# Designing a nanobody against a Bacteroidales DUF1987 protein

The site on this target, a DUF1987 domain-containing protein from a Bacteroidales bacterium, posed a problem of mixed chemistry. Its mostly helical surface set leucine, valine and tyrosine side chains among glutamates and lysines. A binder had to cover the nonpolar patches while accommodating charged groups that are costly to take out of water.

Target sequence: MKDLRIEGTKYTPEIIFDCTNKHFSISGNSRPENADAFFKEVFNWFEINGEEVMKLDAVGLIIDLEYFNSSSSKQILNILYKLEYLNPNNTVIKWYYDDEDEEILDAGKEFEEVTSLSFEFHKKR

Starting nanobody (VHH) sequence: QVQLVESGGGLVQAGGSLRLSCAASGFTFPIIATRWYRQAPGKEREWVAAIRHSDGKTYYADSVKGRFTISRDNAKNTVYLQMNSLKPEDTAVYYCNVKEKDSSGNATHYWGQGTQVTVSA

Structure prediction before any mutation:
């Protein structure tokens, strides 16, 4: 079993998926030049580690993004549906938003409405 | 009494089309989203498409994007899945799922019985 660790940049998020320490996060900013290419590593990780994720008694995915564009939004939703497939009953999406950024909060509410996952909304400021 | 009735499944050759229907009745609170899922033999149920009822926005799994269209008829309280350019890998039982949200914000999910779609080579 291998964790996923992608360092964040000005344009791409930090991603940590660590089953051993039960730490799952996507944070920073997401406006990659090619969202499909950037997120492919994430979906490859799910292909390799999906059975381990299925067996977890808790998955808390932290989404803590200051900004993401529409192509990233699609990829985030695809990640949410992947978790719904792998571990629907033990997954909680921990969606962080700045009080001043209504668009981030609205996106989280949209994803809550269209998925069957449990969400927690955490105000930062 | 809440009821969800799927229909429109069947046997079709690759490249063909089918239209699935999910007719909903008996709900006390607003339906906020309708989703289609499918389950192939020996596999887990997987998400296919969704429609948000407030504004009609649609969402698709990558495997069906461009081939399937979800739509809603408010007058009939029915959601459709138009499936074009069908492939053998689309063979599955298709389920509709309806998300109801009460005035306290609690969500309840309802599942239909499923309708079989079989796509032959």
């Amino acid at each position: 079993m291998k964790d996923l660790r992608i360092e964040g940049t000005k344009y791409t998020p930090e991603i940590i998926f660590d089953c051993t320490n039960k730490h799952f996060s996507i944070s920073g900013n997401s406006r990659p030049e090619n969202a499909d290419a950037f997120f492919k590593e994430v979906f490859n990780w799910f292909e390799i580690n999906g059975e381990e994720v299925m067996k977890l008694d808790a998955v808390g995915l932290i989404i803590d993004l200051e900004y993401f564009n529409s192509s990233s939004s699609k990829q985030i939703l695809n990640i949410l549906y992947k978790l719904e497939y792998l571990n629907p009953n033990n997954t909680v999406i921990k969606w962080y938003y700045d009080d001043e950024d209504e668009e981030i909060l609205d996106a989280g509410k949209e994803f809550e409405e269209v998925t069957s996952l449990s969400f927690e909304f955490h105000k930062k400021r | 009494q809440v009821q969800l009735v799927e229909s429109g499944g069947g046997l079709v050759q690759a490249g063909g089309s089918l239209r699935l229907s999910c007719a909903a009745s008996g709900f006390t609170f607003p339906i906020i989203a309708t989703r289609w899922y499918r389950q192939a033999p020996g596999k887990e149920r997987e998400w296919v498409a969704a429609i948000r009822h407030s504004d009609g926005k649609t969402y698709y799994a990558d495997s069906v994007k461009g081939r399937f269209t979800i739509s809603r008829d408010n007058a009939k309280n029915t959601v459709y899945l138009q499936m074009n350019s069908l492939k053998p890998e689309d063979t599955a039982v298709y389920y509709c799922n309806v998300k109801e949200k009460d005035s306290s914000g609690n969500a309840t999910h309802y599942w239909g019985q499923g309708t079989q779609v079989t796509v032959s080579a």

All structures and binding changes described here were predicted by computation, and none was observed experimentally. Residues are numbered sequentially along each chain, not by an antibody scheme. Each variant was compared with the parent sequence, meaning the best design up to that point.

## 1. R52H/Y59K

Introducing R52H/Y59K was predicted to lower binding sharply. In the binder's CDR2, Arg52 had formed a salt bridge with target Glu113, while Tyr59 had lain against target Leu77 and Val114 and hydrogen-bonded to Glu110. The variant could not be placed reliably on the target, and the two substitutions could not be judged separately.

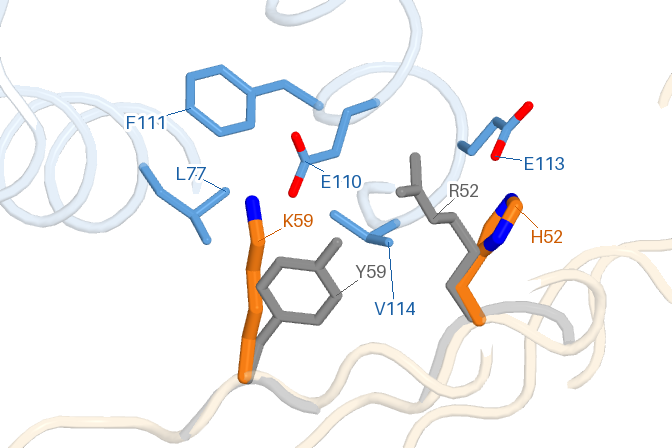
R52H/Y59K laid onto the earlier design's pose, with old side chains gray, new ones orange, and target Leu77, Glu110, Phe111, Glu113 and Val114 blue. Only one of the repeated predictions is pictured each time, with dashes for its possible hydrogen bonds; the text counts only contacts that most of the models share.

## 2. I32T/K57S

What I32T/K57S did, basically, was leave predicted binding as it was. Ile32 in CDR1 had rested against target Glu113, which Thr32 only grazed, and Ser57 gave up the salt bridge from Lys57 to target Glu110. New contacts, including a salt bridge from binder Lys101 to target Glu112, may have compensated. The parent sequence was retained.

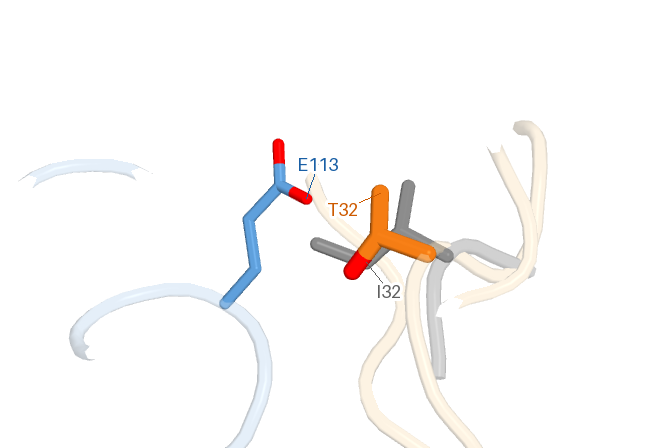
I32T beside target Glu113.

## 3. I32T/H109Y

Predicted affinity following I32T/H109Y turned out higher. Tyr109 in CDR3 lay against target Ser116, as histidine had, and Thr32 again made only slight contact with target Glu113. These contacts did not explain the gain, and neither substitution was tested alone. Both were carried forward.

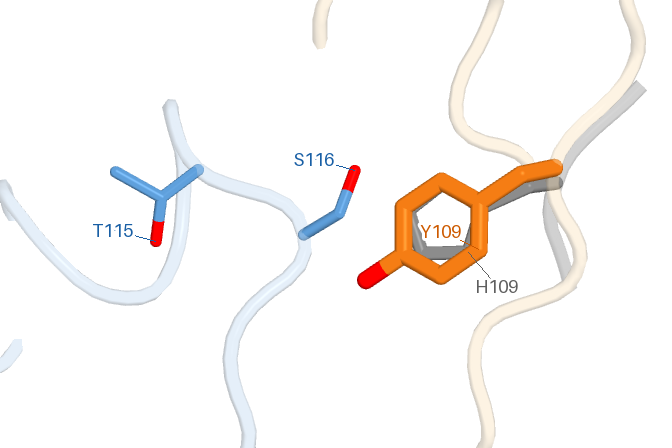
H109Y beside target Thr115 and Ser116.

## 4. T32N

The T32N change hurt modelled binding badly. Binder Thr32 had hardly reached target Glu113, yet asparagine left the complex without a dependable arrangement. Asparagine is also polar but lacks threonine's β-branch, so the shape of CDR1 may have mattered more than the direct contact.

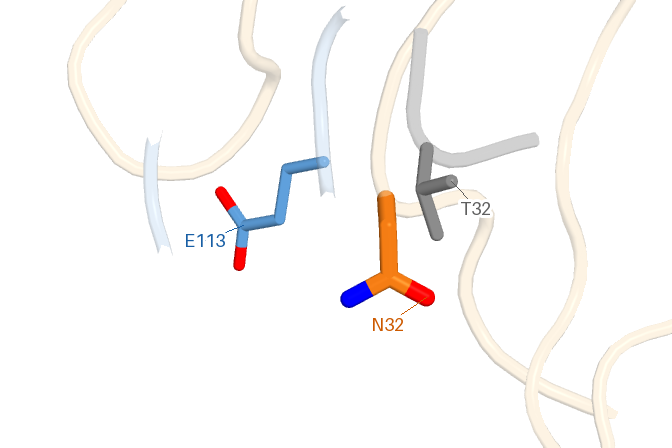
T32N beside target Glu113.

## 5. R52N

The likely effect of R52N, as computed, was that binding got stronger. In the parent sequence, Arg52 had stretched across target Glu110, Glu113 and Val114, whereas Asn52 only brushed the last two. Binder Tyr59 lost its contacts with Glu110, but framework Tyr37 and Arg45 gained packing against target Tyr81 and Tyr85, respectively. The shorter side chain perhaps let the framework settle closer, and R52N was kept.

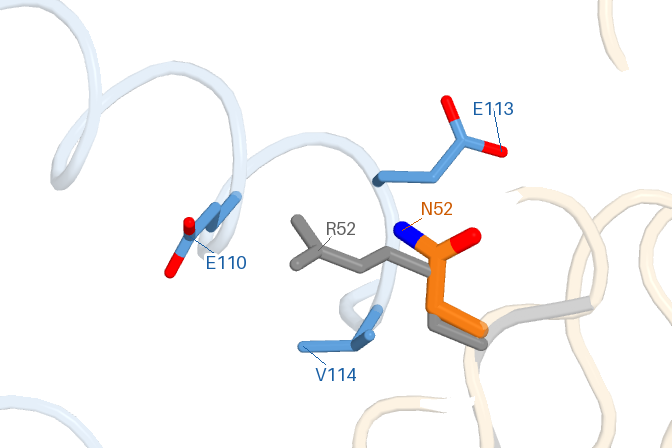
R52N with target Glu110, Glu113 and Val114.

## 6. R35S

With R35S, predicted binding went down steeply. Arg35 in CDR1 had formed a salt bridge with target Glu84 and a hydrogen bond to the backbone of target Val114. Serine, uncharged and much shorter, probably could not link those groups, and no credible complex emerged.

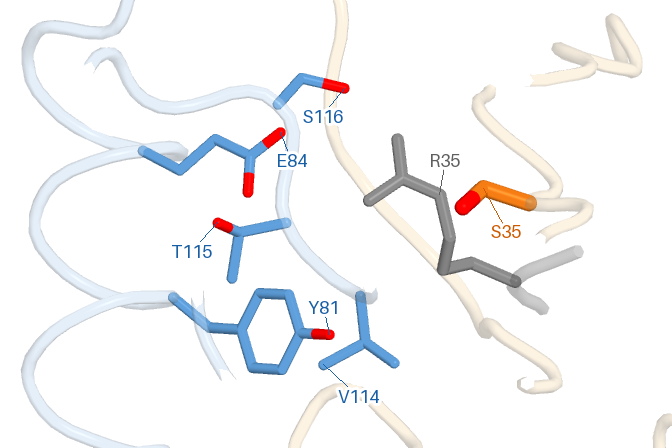
R35S with target Tyr81, Glu84, Val114, Thr115 and Ser116.

## 7. K57R/Y59V

Introducing K57R/Y59V lowered computed binding greatly. Binder Lys57 had paired with target Glu110, and Tyr59 had covered target Leu77 and Val114. Arginine preserved the charge while valine removed the ring, which made position 59 the likelier cause. However, the substitutions were not separated, and the variant's placement was uncertain.

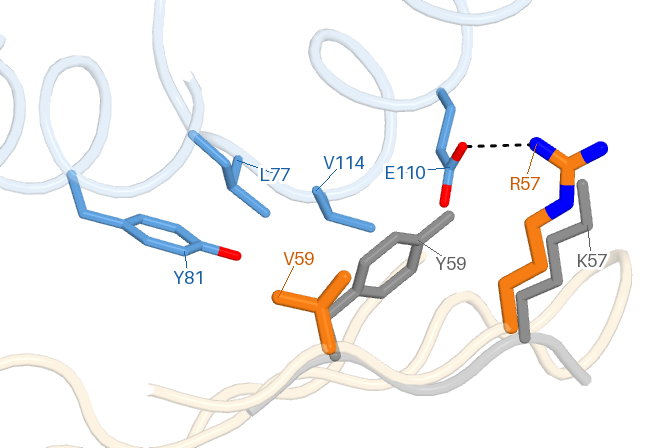
K57R/Y59V with target Leu77, Tyr81, Glu110 and Val114.

## 8. Y109W

Y109W basically left modelled binding where it had been. Binder Tyr109 had leaned on target Ser116, while the larger Trp109 reached Val114 and Thr115 and hydrogen-bonded to Ser116. Framework contacts with target Tyr81, Lys82 and Tyr85 were lost, possibly cancelling that gain. The parent sequence kept Tyr109.

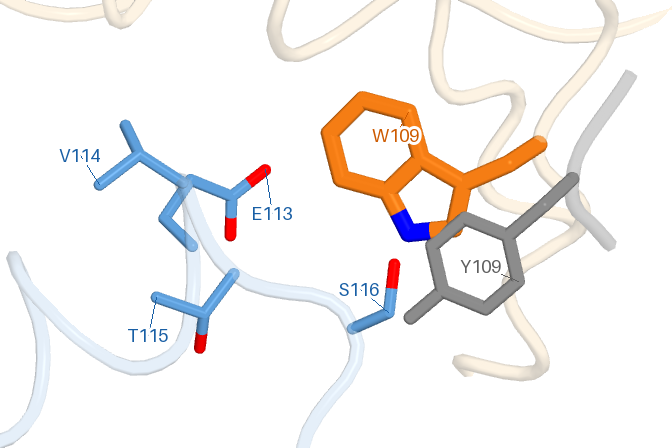
Y109W with target Glu113, Val114, Thr115 and Ser116.

## 9. A33G

Computed affinity following A33G turned out much lower. Ala33 in CDR1 had only skimmed target Glu113 and Val114, but without its methyl group the binder shifted. Binder Thr32 lost a hydrogen bond to target Glu113, and Arg35 traded its links to target Glu84 and Val114 for backbone hydrogen bonds at Glu112, Glu113 and Thr115. Glycine's flexibility may have loosened the segment that positioned both residues.

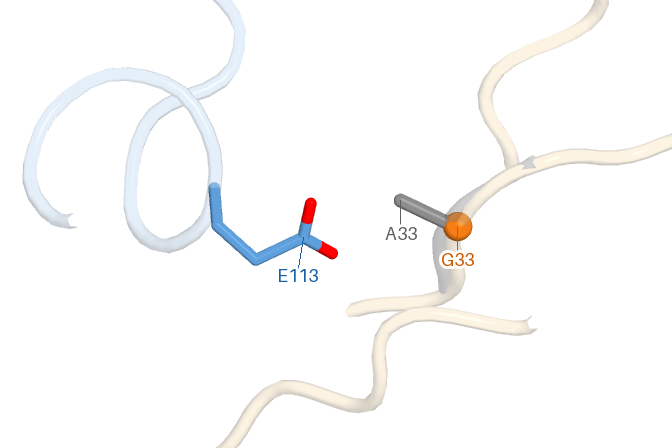
A33G near target Glu113, with the old binder laid onto the new pose.

## 10. Y109D

The Y109D change hurt predicted binding. Binder Asp109 scarcely reached target Ser116, where the tyrosine had rested. Other contacts rearranged, and the salt bridge from binder Lys57 to target Glu110 disappeared. Losing the ring and adding negative charge near an acidic surface were both plausible causes.

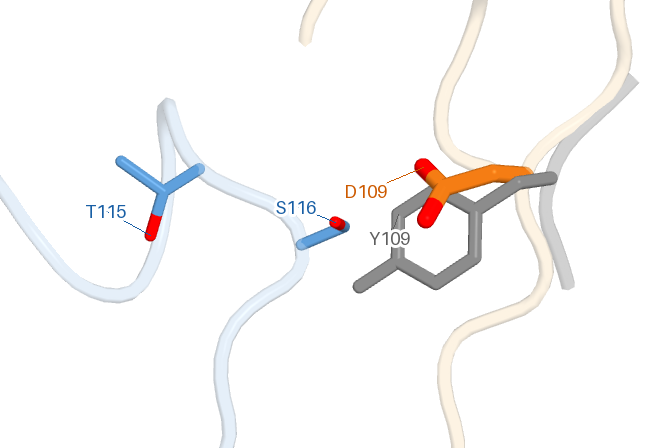
Y109D beside target Thr115 and Ser116.

## 11. Y59I

The expected effect of Y59I was that binding got far weaker. Binder Tyr59 had spanned target Leu77 and Val114, and with isoleucine no trustworthy binding geometry was found. Hydrophobicity alone seemed insufficient, perhaps because a branched aliphatic side chain lacks the reach and flat face of a ring.

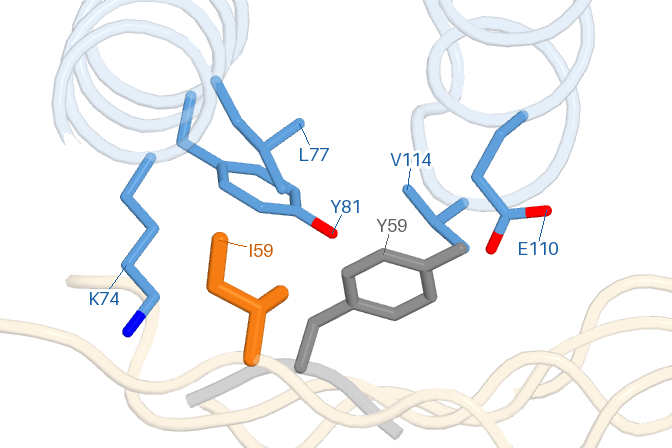
Y59I with target Lys74, Leu77, Tyr81, Glu110 and Val114.

## 12. R35Q

What happened to modelled binding with R35Q was that it dropped a long way. The binder, previously tied through Arg35 to target Glu84 and the Val114 backbone, could no longer be positioned with confidence. Glutamine is longer than serine and can donate hydrogen bonds, so the two results together suggested a need for arginine's charge, its full reach, or both.

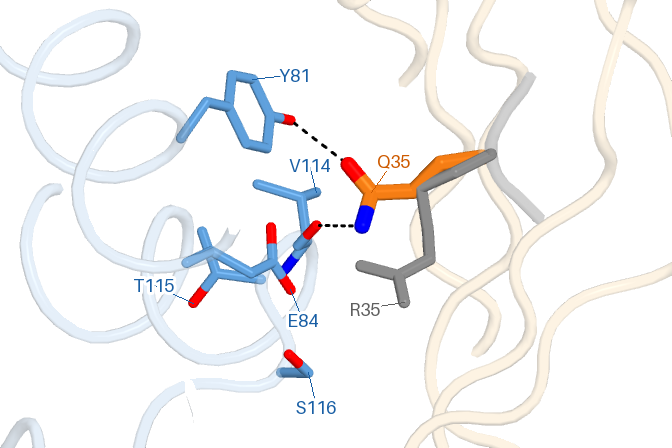
R35Q with target Tyr81, Glu84, Val114, Thr115 and Ser116.

## 13. Y59F

Introducing Y59F was predicted to raise binding. Binder Phe59 kept the ring against target Leu77 and Val114 and added contact with Glu110, which also gained a hydrogen bond from binder Asn52. The tyrosine had lost its own hydrogen bond to Glu110 in variant 5, so removing the hydroxyl may have spared the cost of burying an unpaired polar group. Y59F joined the parent sequence.

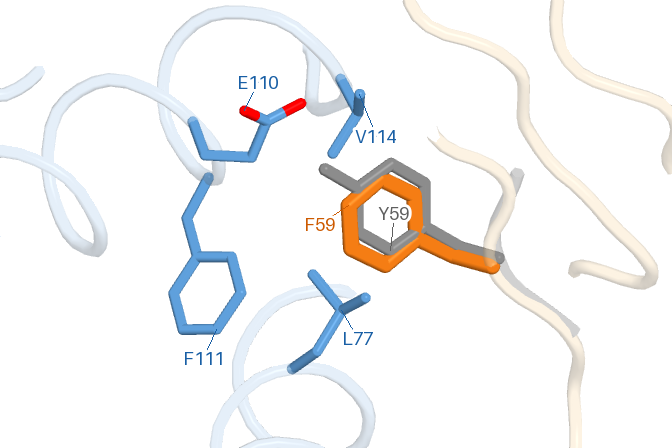
Y59F with target Leu77, Glu110, Phe111 and Val114.

## 14. T32L

What T32L did was reduce predicted binding severely. Leucine could not supply the hydrogen bond from binder Thr32 to target Glu113, and the variant had no well-defined placement. That bond was probably not the whole explanation, since isoleucine had been tolerated here and asparagine had not. A preference for β-branching fitted all four residues.

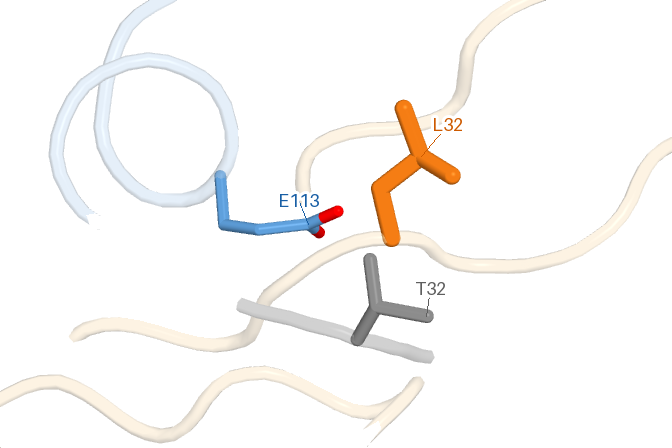
T32L beside target Glu113.

## 15. N52V

Modelled affinity following N52V turned out far lower. Binder Val52 sat against target Glu113 in place of asparagine's hydrogen bond to Glu110, and binder Lys99 lost its salt bridge with Glu113. A nonpolar group probably shielded these carboxylates from water without offering them a partner.

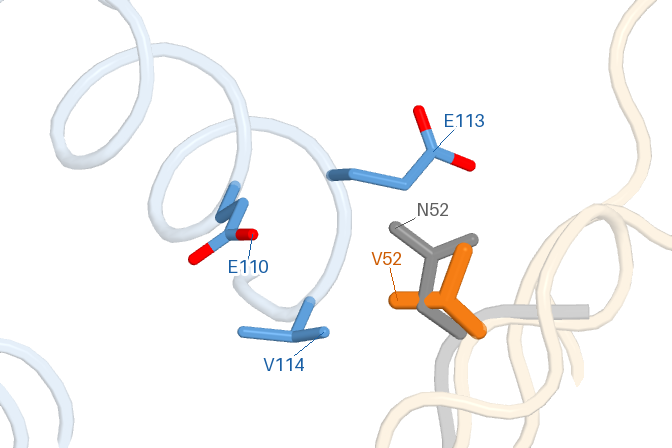
N52V with target Glu110, Glu113 and Val114.

## 16. N52L

The N52L change hurt computed binding heavily. Binder Leu52 contacted target Glu113 and Val114 but could not hydrogen-bond to Glu110. Binder Phe59 also lost contact with Glu110, and Lys99 lost its bond to the target Thr115 backbone. A new salt bridge from binder Asp62 to target Lys74 did not make up the difference. As with valine, the result suggested that position 52 needed polarity.

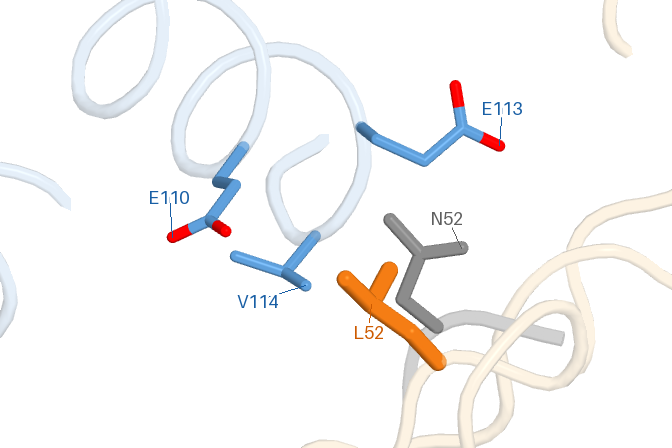
N52L with target Glu110, Glu113 and Val114.

## The resulting design and the target's preferences

The best design was variant 13, which carried I32T/R52N/Y59F/H109Y and was predicted to bind far better than the starting nanobody, in a confidently modelled complex.

Final sequence: QVQLVESGGGLVQAGGSLRLSCAASGFTFPITATRWYRQAPGKEREWVAAINHSDGKTFYADSVKGRFTISRDNAKNTVYLQMNSLKPEDTAVYYCNVKEKDSSGNATYYWGQGTQVTVSA

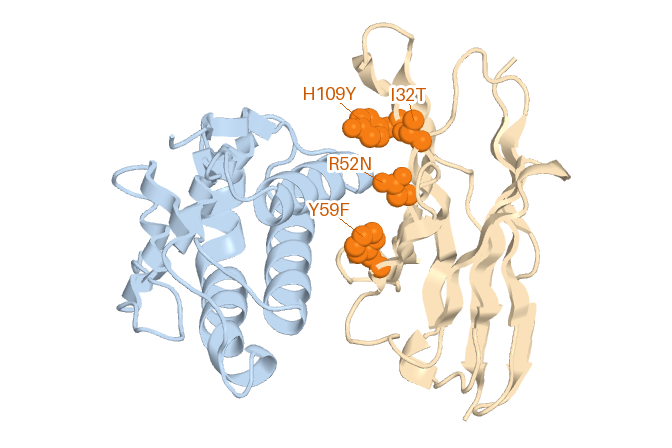
The whole final complex, with the target pale blue, the binder pale orange and the I32T/R52N/Y59F/H109Y side chains as orange spheres.

The predictions favored a binder that covered the nonpolar patch with a ring and gave the surrounding glutamates polar partners. Binder position 59 called for an aromatic side chain over target Leu77 and Val114, with phenylalanine preferred once Asn52 was present. Position 35 called for arginine, linking target Glu84 to the Val114 backbone, and position 52 did best with a compact asparagine facing target Glu110. In support, the predictions favored a β-branched residue at binder position 32, alanine over glycine at 33, and tyrosine or tryptophan at 109.

Binder Lys57, Lys99 and Lys101 supplied countercharges to target Glu110 and Glu113, while framework Tyr37, Glu44 and Trp47 met the target helix running from Leu77 to Tyr85, although none of these was tested alone. The predictions argued against neutral polar replacements for Arg35, aliphatic residues at 52 or 59, asparagine or leucine at 32, glycine at 33, and aspartate at 109.